# Fitting a helical minibinder to a bacterial tail protein

The site on this bacterial tail protein posed a mixed chemical problem. An exposed tryptophan, aliphatic patches, open backbone groups and a run of lysines and arginines lay close together, so a binder had to cover greasy surface without stranding the polar groups beside it.

The target sequence: MSLGTKPKPLYPDADRPSVFEEGLEFQDFVADLLLRELGIALTSFSSRRYQWVHGENRQGIEIKLDKRILETGNVSIEVAEKSRADMPTWTPSGIMRHDNAWLYVQGNPQIVLVFGKATLRLVYKKRYASKVWQPKPTIRTFLLPLSEARRVALKVFER

The starting minibinder, 87 residues long: GLSEEEQKEVDKAFEVMKQKMKELNELVDDITDDEEIEEIIKNLEERLLLMVQNKDISKTYEELKKIFDEFMKKIKDYVKKVKERNA

Computed backbone of the complex, before any changes:
């Protein structure tokens, strides 16, 4: 029995993964990348509720899909969120999330940047806190130019 | 692969890493204007990443604690210096 082999799609455009599924596929991509290139094996927590509080894995590595880095020339870094647009207050998220993560990995299959989370928080506070914007009613981000992202990243993996 | 004991040591290293980085973030939370602290923090993170990549991890827990203690002292000294400069 060939477990883990993905069958060929039967319904082309209708079988495209959702945004949620694309995020999960990217987490698997990064897990494999970190193992191959850095020898780091990720151990995911089994509960989604636990992950919301403590991060995605025991290693303290947060992983975010960002499909448009090469298109826009920016890494879109999240700093706050709301569960709904009508909520009165913003909750820290992304690099500002109160969890135990120490590495922040953002990218896509063409380019993956590994950041120190403490370094990104300092970069944000020092240079980008006045440049936060809302790409959606529930998300606040800043745009880190790719040239600066490469300089401040601990590792960059490109195709 | 890693032996069971080696895997436990790796797990301990990551748990210490997570806790110490949380303490670090709280320590530097109020610092926004010091260019040197950013480089110190990045150097710490680079060193930590190299250490967890190292397959000779039998001493990783003890070395991790030593690295954090050294950098935390350096960071605290810089935070104190910055606050005295701005006083």
């Amino acid at each position: 029995m060939s477990l883990g082999t993905k069958p060929k799609p039967l319904y082309p455009d209708a079988d495209r993964p959702s945004v949620f599924e694309e995020g999960l596929e990217f987490q698997d991509f990064v897990a494999d990348l970190l193992l191959r290139e850095l020898g780091i094996a990720l151990t995911s927590f089994s509960s989604r509720r636990y992950q919301w509080v403590h991060g995605e894995n025991r290693q303290g590595i947060e992983i975010k899909l960002d499909k448009r880095i090469l298109e826009t020339g920016n890494v879109s870094i999240e700093v706050a969120e709301k569960s709904r647009a009508d909520m009165p207050t913003w909750t820290p998220s992304g690099i500002m999330r109160h969890d135990n993560a120490w590495l922040y990995v953002q990218g896509n299959p063409q380019i993956v940047l590994v950041f120190g989370k403490a370094t990104l928080r300092l970069v944000y506070k020092k240079r980008y806190a006045s440049k936060v914007w809302q790409p959606k009613p529930t998300i606040r981000t800043f745009l880190l130019p790719l040239s600066e992202a490469r300089r401040v990243a601990l590792k960059v993996f490109e195709r | 692969g890693l032996s069971e004991e080696e895997q436990k040591e790796v797990d301990k290293a990551f748990e210490v890493m997570k806790q110490k980085m949380k303490e670090l973030n709280e320590l530097v939370d109020d610092i926004t204007d010091d260019e040197e602290i950013e480089e110190i923090i990045k150097n710490l993170e680079e060193r930590l990443l190299l250490m967890v990549q190292n397959k000779d991890i039998s001493k990783t827990y003890e070395e991790l604690k030593k690295i954090f203690d050294e950098f935390m002292k350096k960071i605290k000294d810089y935070v104190k210096k910055v606050k005295e400069r701005n006083a």

Every structure and effect described here came from a computational prediction of the interface, and none was confirmed by experiment. A script made each candidate by introducing swaps into the parent sequence, meaning the best binder up to that point.

## The surface around target W102

The first candidate combined D34→G and V52→L, and computed binding stayed about level. On binder helix 2, the longer leucine kept valine's contact with target I40 and also reached target W102. Binder loop position 34 only grazed target K126, with or without a side chain. The extra hydrophobic contact brought no evident benefit in this pairing, and neither swap was kept.

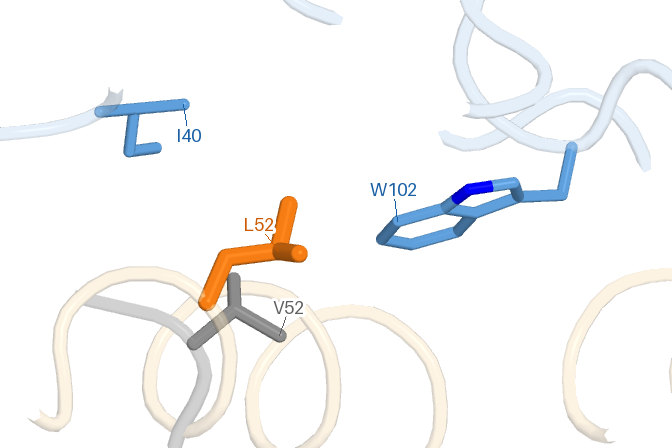
V52→L beside target I40 and W102, with the old side chain in gray, the new one in orange and target residues in blue. In every panel, a dashed line is a polar contact in that particular model; some don't hold up in repeat predictions, and the text doesn't count them.

With M17→I, N25→Y and V52→L, computed binding went up. On binder helix 1, N25 had only brushed target A118 and R121, whereas tyrosine lay against K117, A118 and R121 and hydrogen-bonded to the backbone of A101. Binder I17 stayed on target W102, and L52 reached it again. A ring that covered surface while placing a hydroxyl seemed the likeliest contributor, although it was not tested alone. All three swaps entered the parent sequence.

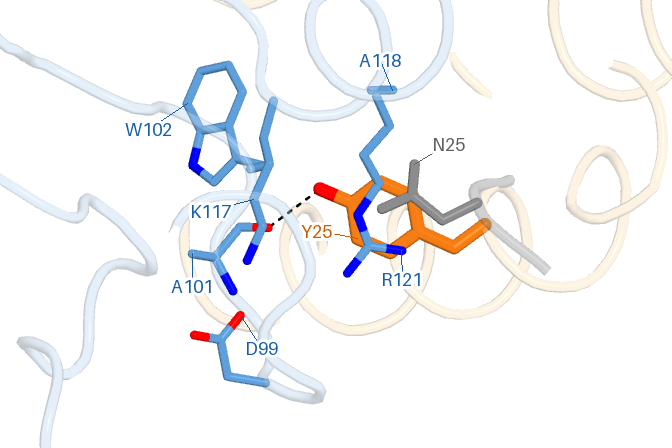
N25→Y among target D99, A101, W102, K117, A118 and R121.

D29→E, I41→L and L48→E together sent computed binding far down. Binder E29 still formed a salt bridge with target K125, but L41 lost target A118, and E48 put a carboxylate against target W102 where leucine had been. The binder shifted, and its K18 let go of target R58, Q59 and G60, while its E38 found target R151. Stripping water from a charge beside the indole was one plausible cost.

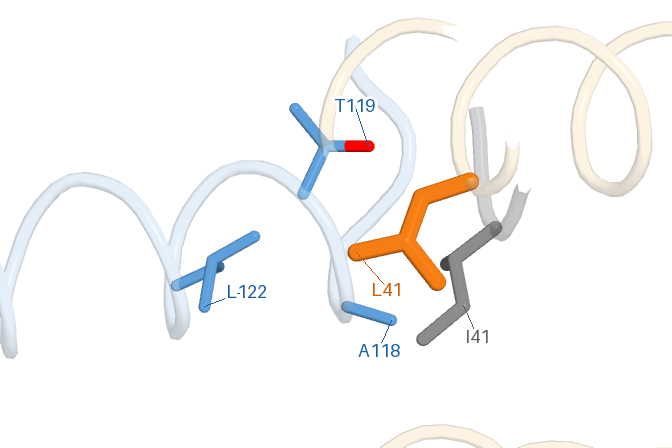
I41→L next to target A118, T119 and L122.

## The backbone at target G116 to T119 and the Q59 loop

The next candidate carried F14→S, L24→V and E45→I, and computed binding fell sharply. Binder E45 had hydrogen-bonded to the backbone of target K117, A118 and T119 and to the T119 side chain. These residues began a helix, where unpaired backbone NH groups typically welcome a carboxylate. Isoleucine touched target W102, G116 and L154 but could make none of those bonds. Binder S14 also gave up target I61 and W102, and V24 lost a faint contact with target A118, so the blame could not be assigned to one swap.

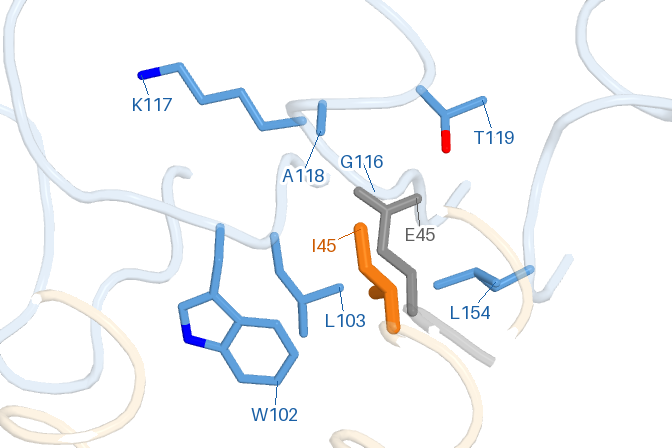
E45→I with target W102, G116 through T119 and L154.

Pairing K18→R with L48→Y brought computed binding down. Arginine preserved the hydrogen bond to the backbone of target R58 and stayed against G60 and N100, but lost lysine's close fit along R58 and Q59. Tyrosine met target W102 as leucine had, and binder D11 gained a hydrogen bond to target Q59. Either bulkier side chain may have fitted less comfortably.

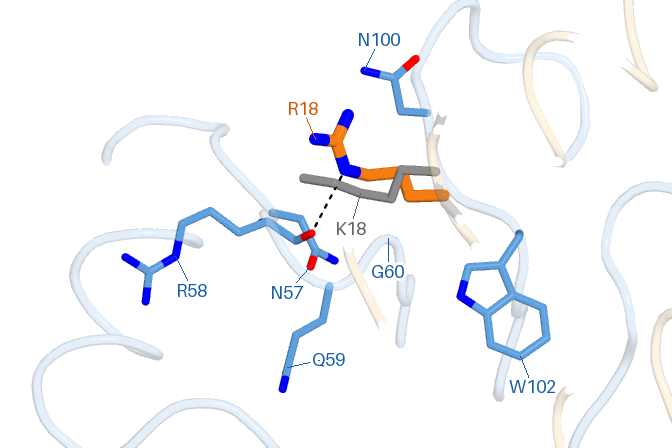
K18→R near target R58, Q59, G60 and N100.

When E38→D was combined with E45→K, computed binding dropped steeply, and the binder could no longer be placed reliably. In the parent sequence, E38 had touched target L122 and paired with R127, while E45 had capped the target helix. Lysine could not accept those backbone hydrogen bonds and would have brought positive charge to the helix's positive end. That explanation rested on the old contacts alone.

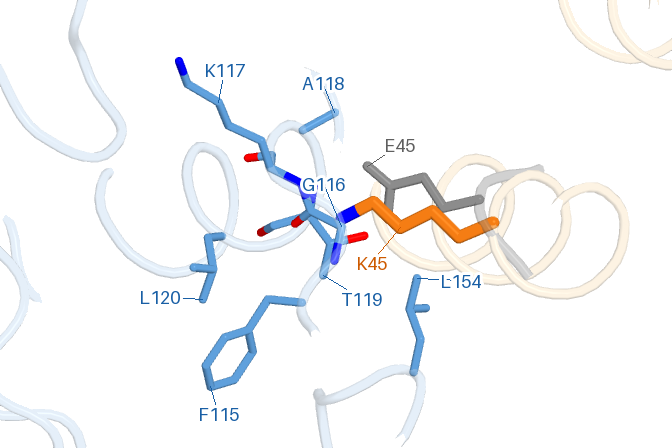
E45→K laid onto the parent sequence's pose, with target F115 through L120 and L154.

After Q7→M and I31→V, computed binding was essentially unchanged. Methionine reached target T43, where glutamine had had no consistent partner, and binder position 31 remained at the fringe of target L122. Added contact at this edge apparently counted for little, and the parent sequence stood.

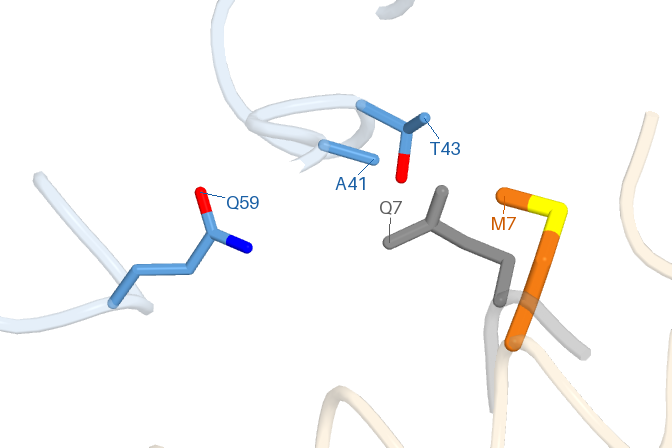
Q7→M beside target A41, T43 and Q59.

## Between target A101, A118 and L154

A candidate with I17→M, Y25→H and K42→R lowered computed binding. Histidine still covered target K117, A118 and R121 but lacked tyrosine's hydrogen bond to the A101 backbone. At binder position 42, arginine bonded to the backbone of target V152 and A153 instead of R151, and lost contact with L154. Methionine retained target W102, making the shorter ring and the uncovered leucine the more visible suspects.

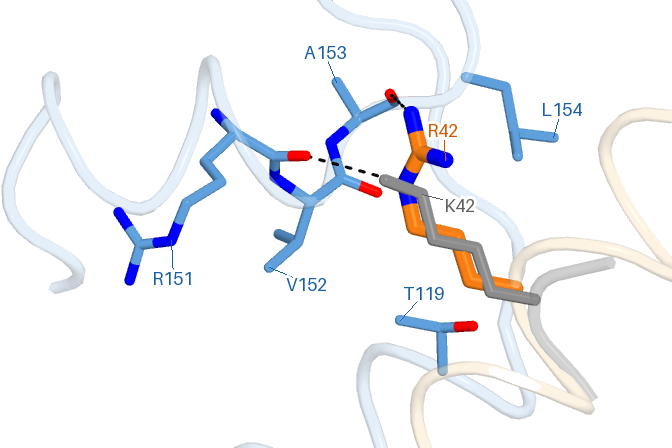
K42→R with target T119 and R151 through L154.

Y25→F, E45→D and L49→Q drove computed binding far down, leaving no trustworthy model of the complex. Phenylalanine lacked the hydroxyl that had reached target A101, aspartate held its charge on a shorter arm, and glutamine made polar a position that had rested on target L154 and K155. Any of these could have mattered, even though the first two looked conservative.

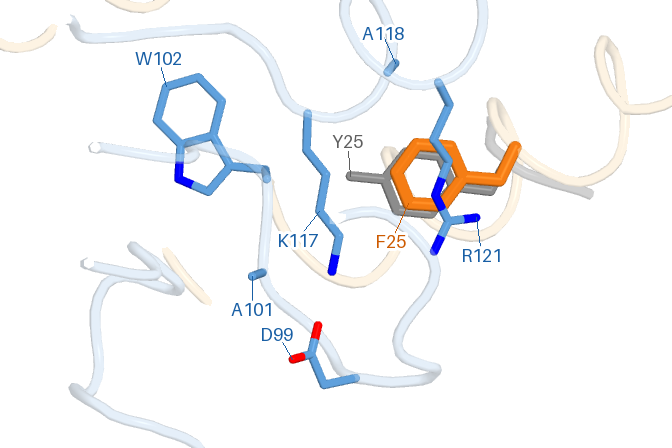
Y25→F shown with target D99, A101, W102, K117, A118 and R121.

For F14→Y, I41→L and E45→L, computed binding went down. Binder L45 touched target W102 and L154 but gave up the hydrogen bonds at the start of the helix. Binder Y14 lost target I61, L41 lost target L122, and K42 came away from target V152 and L154. A new hydrogen bond from binder K22 to target N100 did not make up the difference.

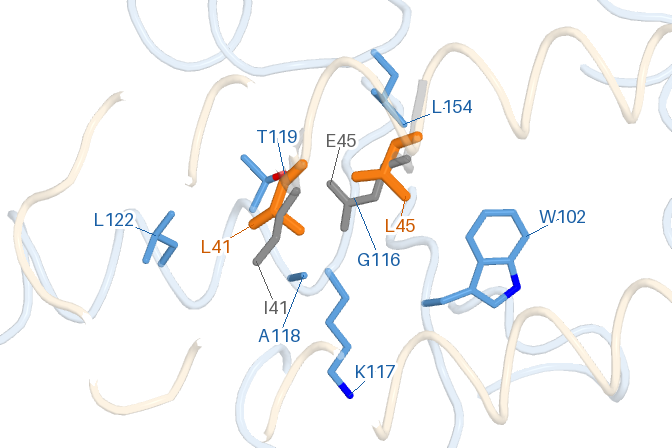
E45→L and I41→L among target W102, G116 through T119, L122 and L154.

The combination of L24→N, Y25→V and E38→D produced a large fall in computed binding. Valine reached only target A118, giving up tyrosine's contacts with A101, K117 and R121. Binder D38 formed a salt bridge with target K126 in place of R127, and binder D29 lost its backbone hydrogen bond to target K125. Binder position 24 had hardly met the target, so any harm from asparagine there may have come through the binder's own helix.

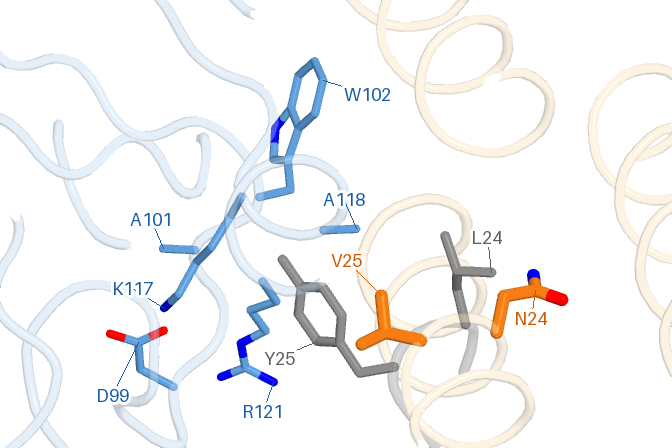
Y25→V and L24→N near target A101, K117, A118 and R121.

T32→D and E45→H took computed binding down as well. Aspartate in the binder loop lost threonine's contact with target K125, though neighboring binder D33 settled against target L122 and K126. Histidine lay among target W102, G116 and L154 without reproducing glutamate's hydrogen bonds. As with isoleucine and leucine, filling this space seemed a poor substitute for satisfying the backbone.

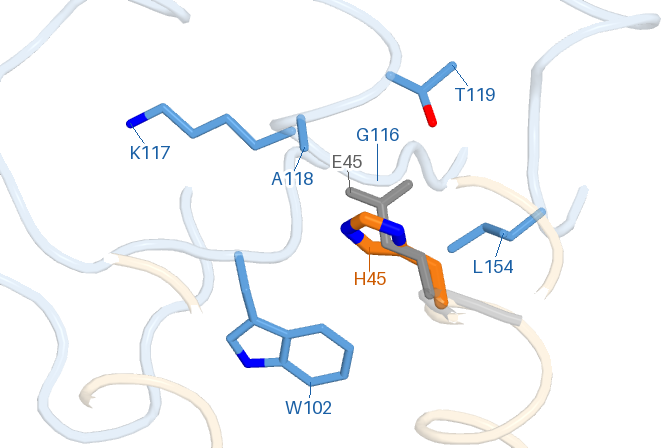
E45→H facing target W102, G116 through T119 and L154.

## The target L122 to R127 face and its surroundings

Another candidate paired E38→I with K42→Y, and computed binding rose. Isoleucine surrendered the salt bridge to target R127 but nestled against L122, V123 and K126. Charge pairing moved to other binder residues, with E35 taking target R127 and D33 taking target K126.

Binder Y42 spread over target V152, A153 and L154, replacing lysine's hydrogen bond to the R151 backbone with one to the A153 backbone. Its own backbone also bonded to target T119. Broader hydrophobic coverage with nearby charges still paired offered a reasonable explanation, though the swaps were not separated. Both joined the parent sequence.

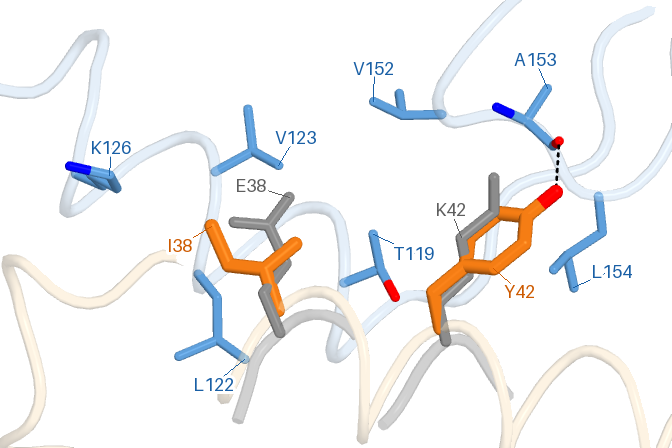
K42→Y and E38→I with target T119, L122, V123, K126 and V152 through L154.

I41→V with E46→A left computed binding about where it was. The smaller valine, branched near the backbone like isoleucine, still met both target A118 and L122. Binder position 46 only skimmed target L154 before and after, and binder Q53 lost contact with target I40. The swaps were tolerated but not carried forward.

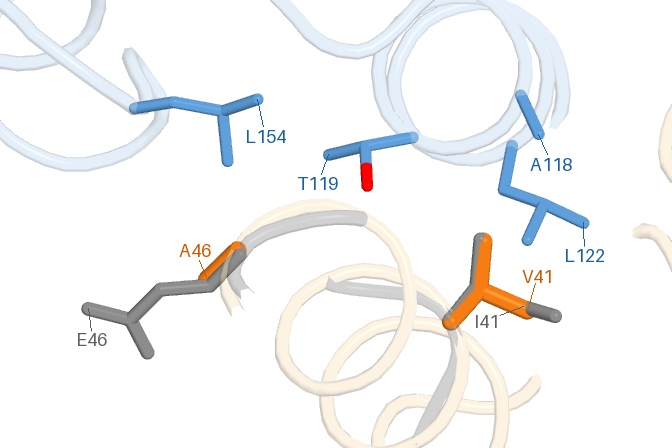
I41→V and E46→A beside target A118, T119, L122 and L154.

With E46→L and L52→Y, computed binding declined. Binder L46 made fuller contact with target L154, but Y52 held only target I40 and no longer reached W102. Farther away, binder D29 lost its backbone hydrogen bond to target K125, D33 its salt bridge to target K126, and I37 its contact with target L122. Those distant losses suggested that the swaps had altered how the binder sat.

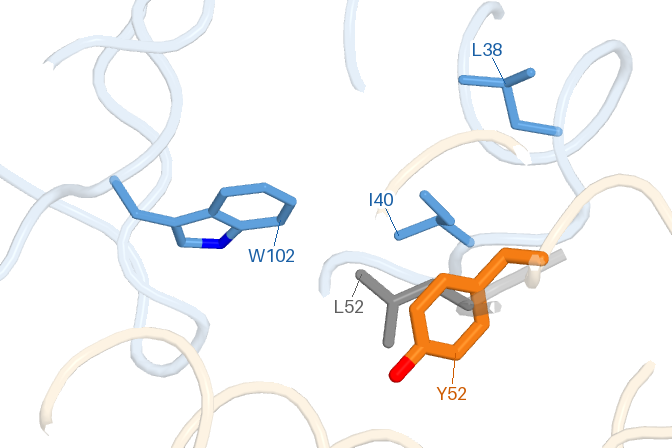
L52→Y next to target L38, I40 and W102.

Combining I17→M, I38→E and E45→Q pushed computed binding far down. Binder M17 stayed on target W102. Binder E38 paired with target K126 and R127 but abandoned the L122 and V123 patch, while binder E35 lost its own salt bridge. Glutamine kept hydrogen bonds to the target K117 and A118 backbone and the T119 side chain, yet lacked both the charge and the bond to the T119 backbone. Weaker capping and lost hydrophobic cover probably both contributed.

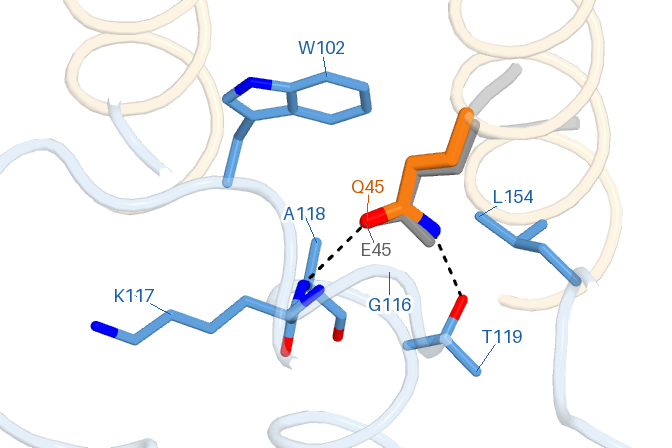
E45→Q with target W102, G116 through T119 and L154.

## The interface as a whole

The best design carried M17→I, N25→Y, E38→I, K42→Y and V52→L. Its computed binding was far above that of the starting binder, and its interface was predicted with confidence.

Its sequence: GLSEEEQKEVDKAFEVIKQKMKELYELVDDITDDEEIIEIIYNLEERLLLMLQNKDISKTYEELKKIFDEFMKKIKDYVKKVKERNA

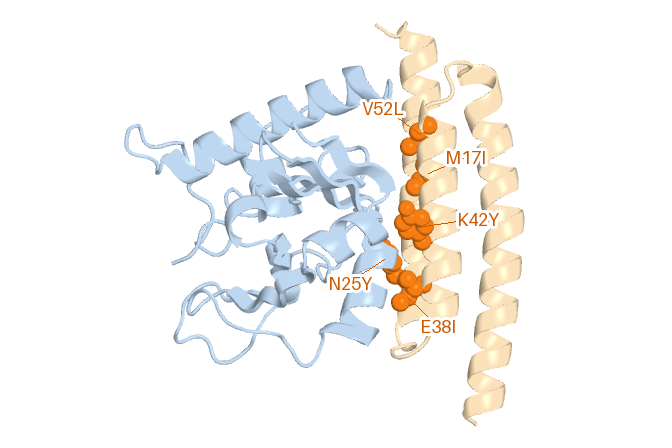
The whole final complex, with the target in pale blue, the binder in pale orange and side chains that differ from the start as orange spheres.

Most consistently, the predictions favored glutamate at binder position 45, capping the target helix at K117 to T119. Every candidate that replaced it lost computed binding, whether the substitute was hydrophobic, polar, positive or simply shorter, although each carried other swaps too. They also favored tyrosines at binder positions 25 and 42, each covering surface while bonding to target backbone, at A101 and A153 respectively.

Around these, the preferred design set binder F14, I17, M21, L48 and L52 against target W102, I38 and I41 against target L122, and L49 against target L154. Binder K18 held the target R58 backbone, while the acidic D29, D33 and E35 met the target's basic rim. The predictions disfavored combinations that shrank binder positions 14 or 25, put charge at 48, or placed tyrosine at 48 or 52. Overall, they favored well-fitted hydrophobic side chains on the greasy patches, polar groups long enough to reach exposed backbone, and salt bridges at the edge.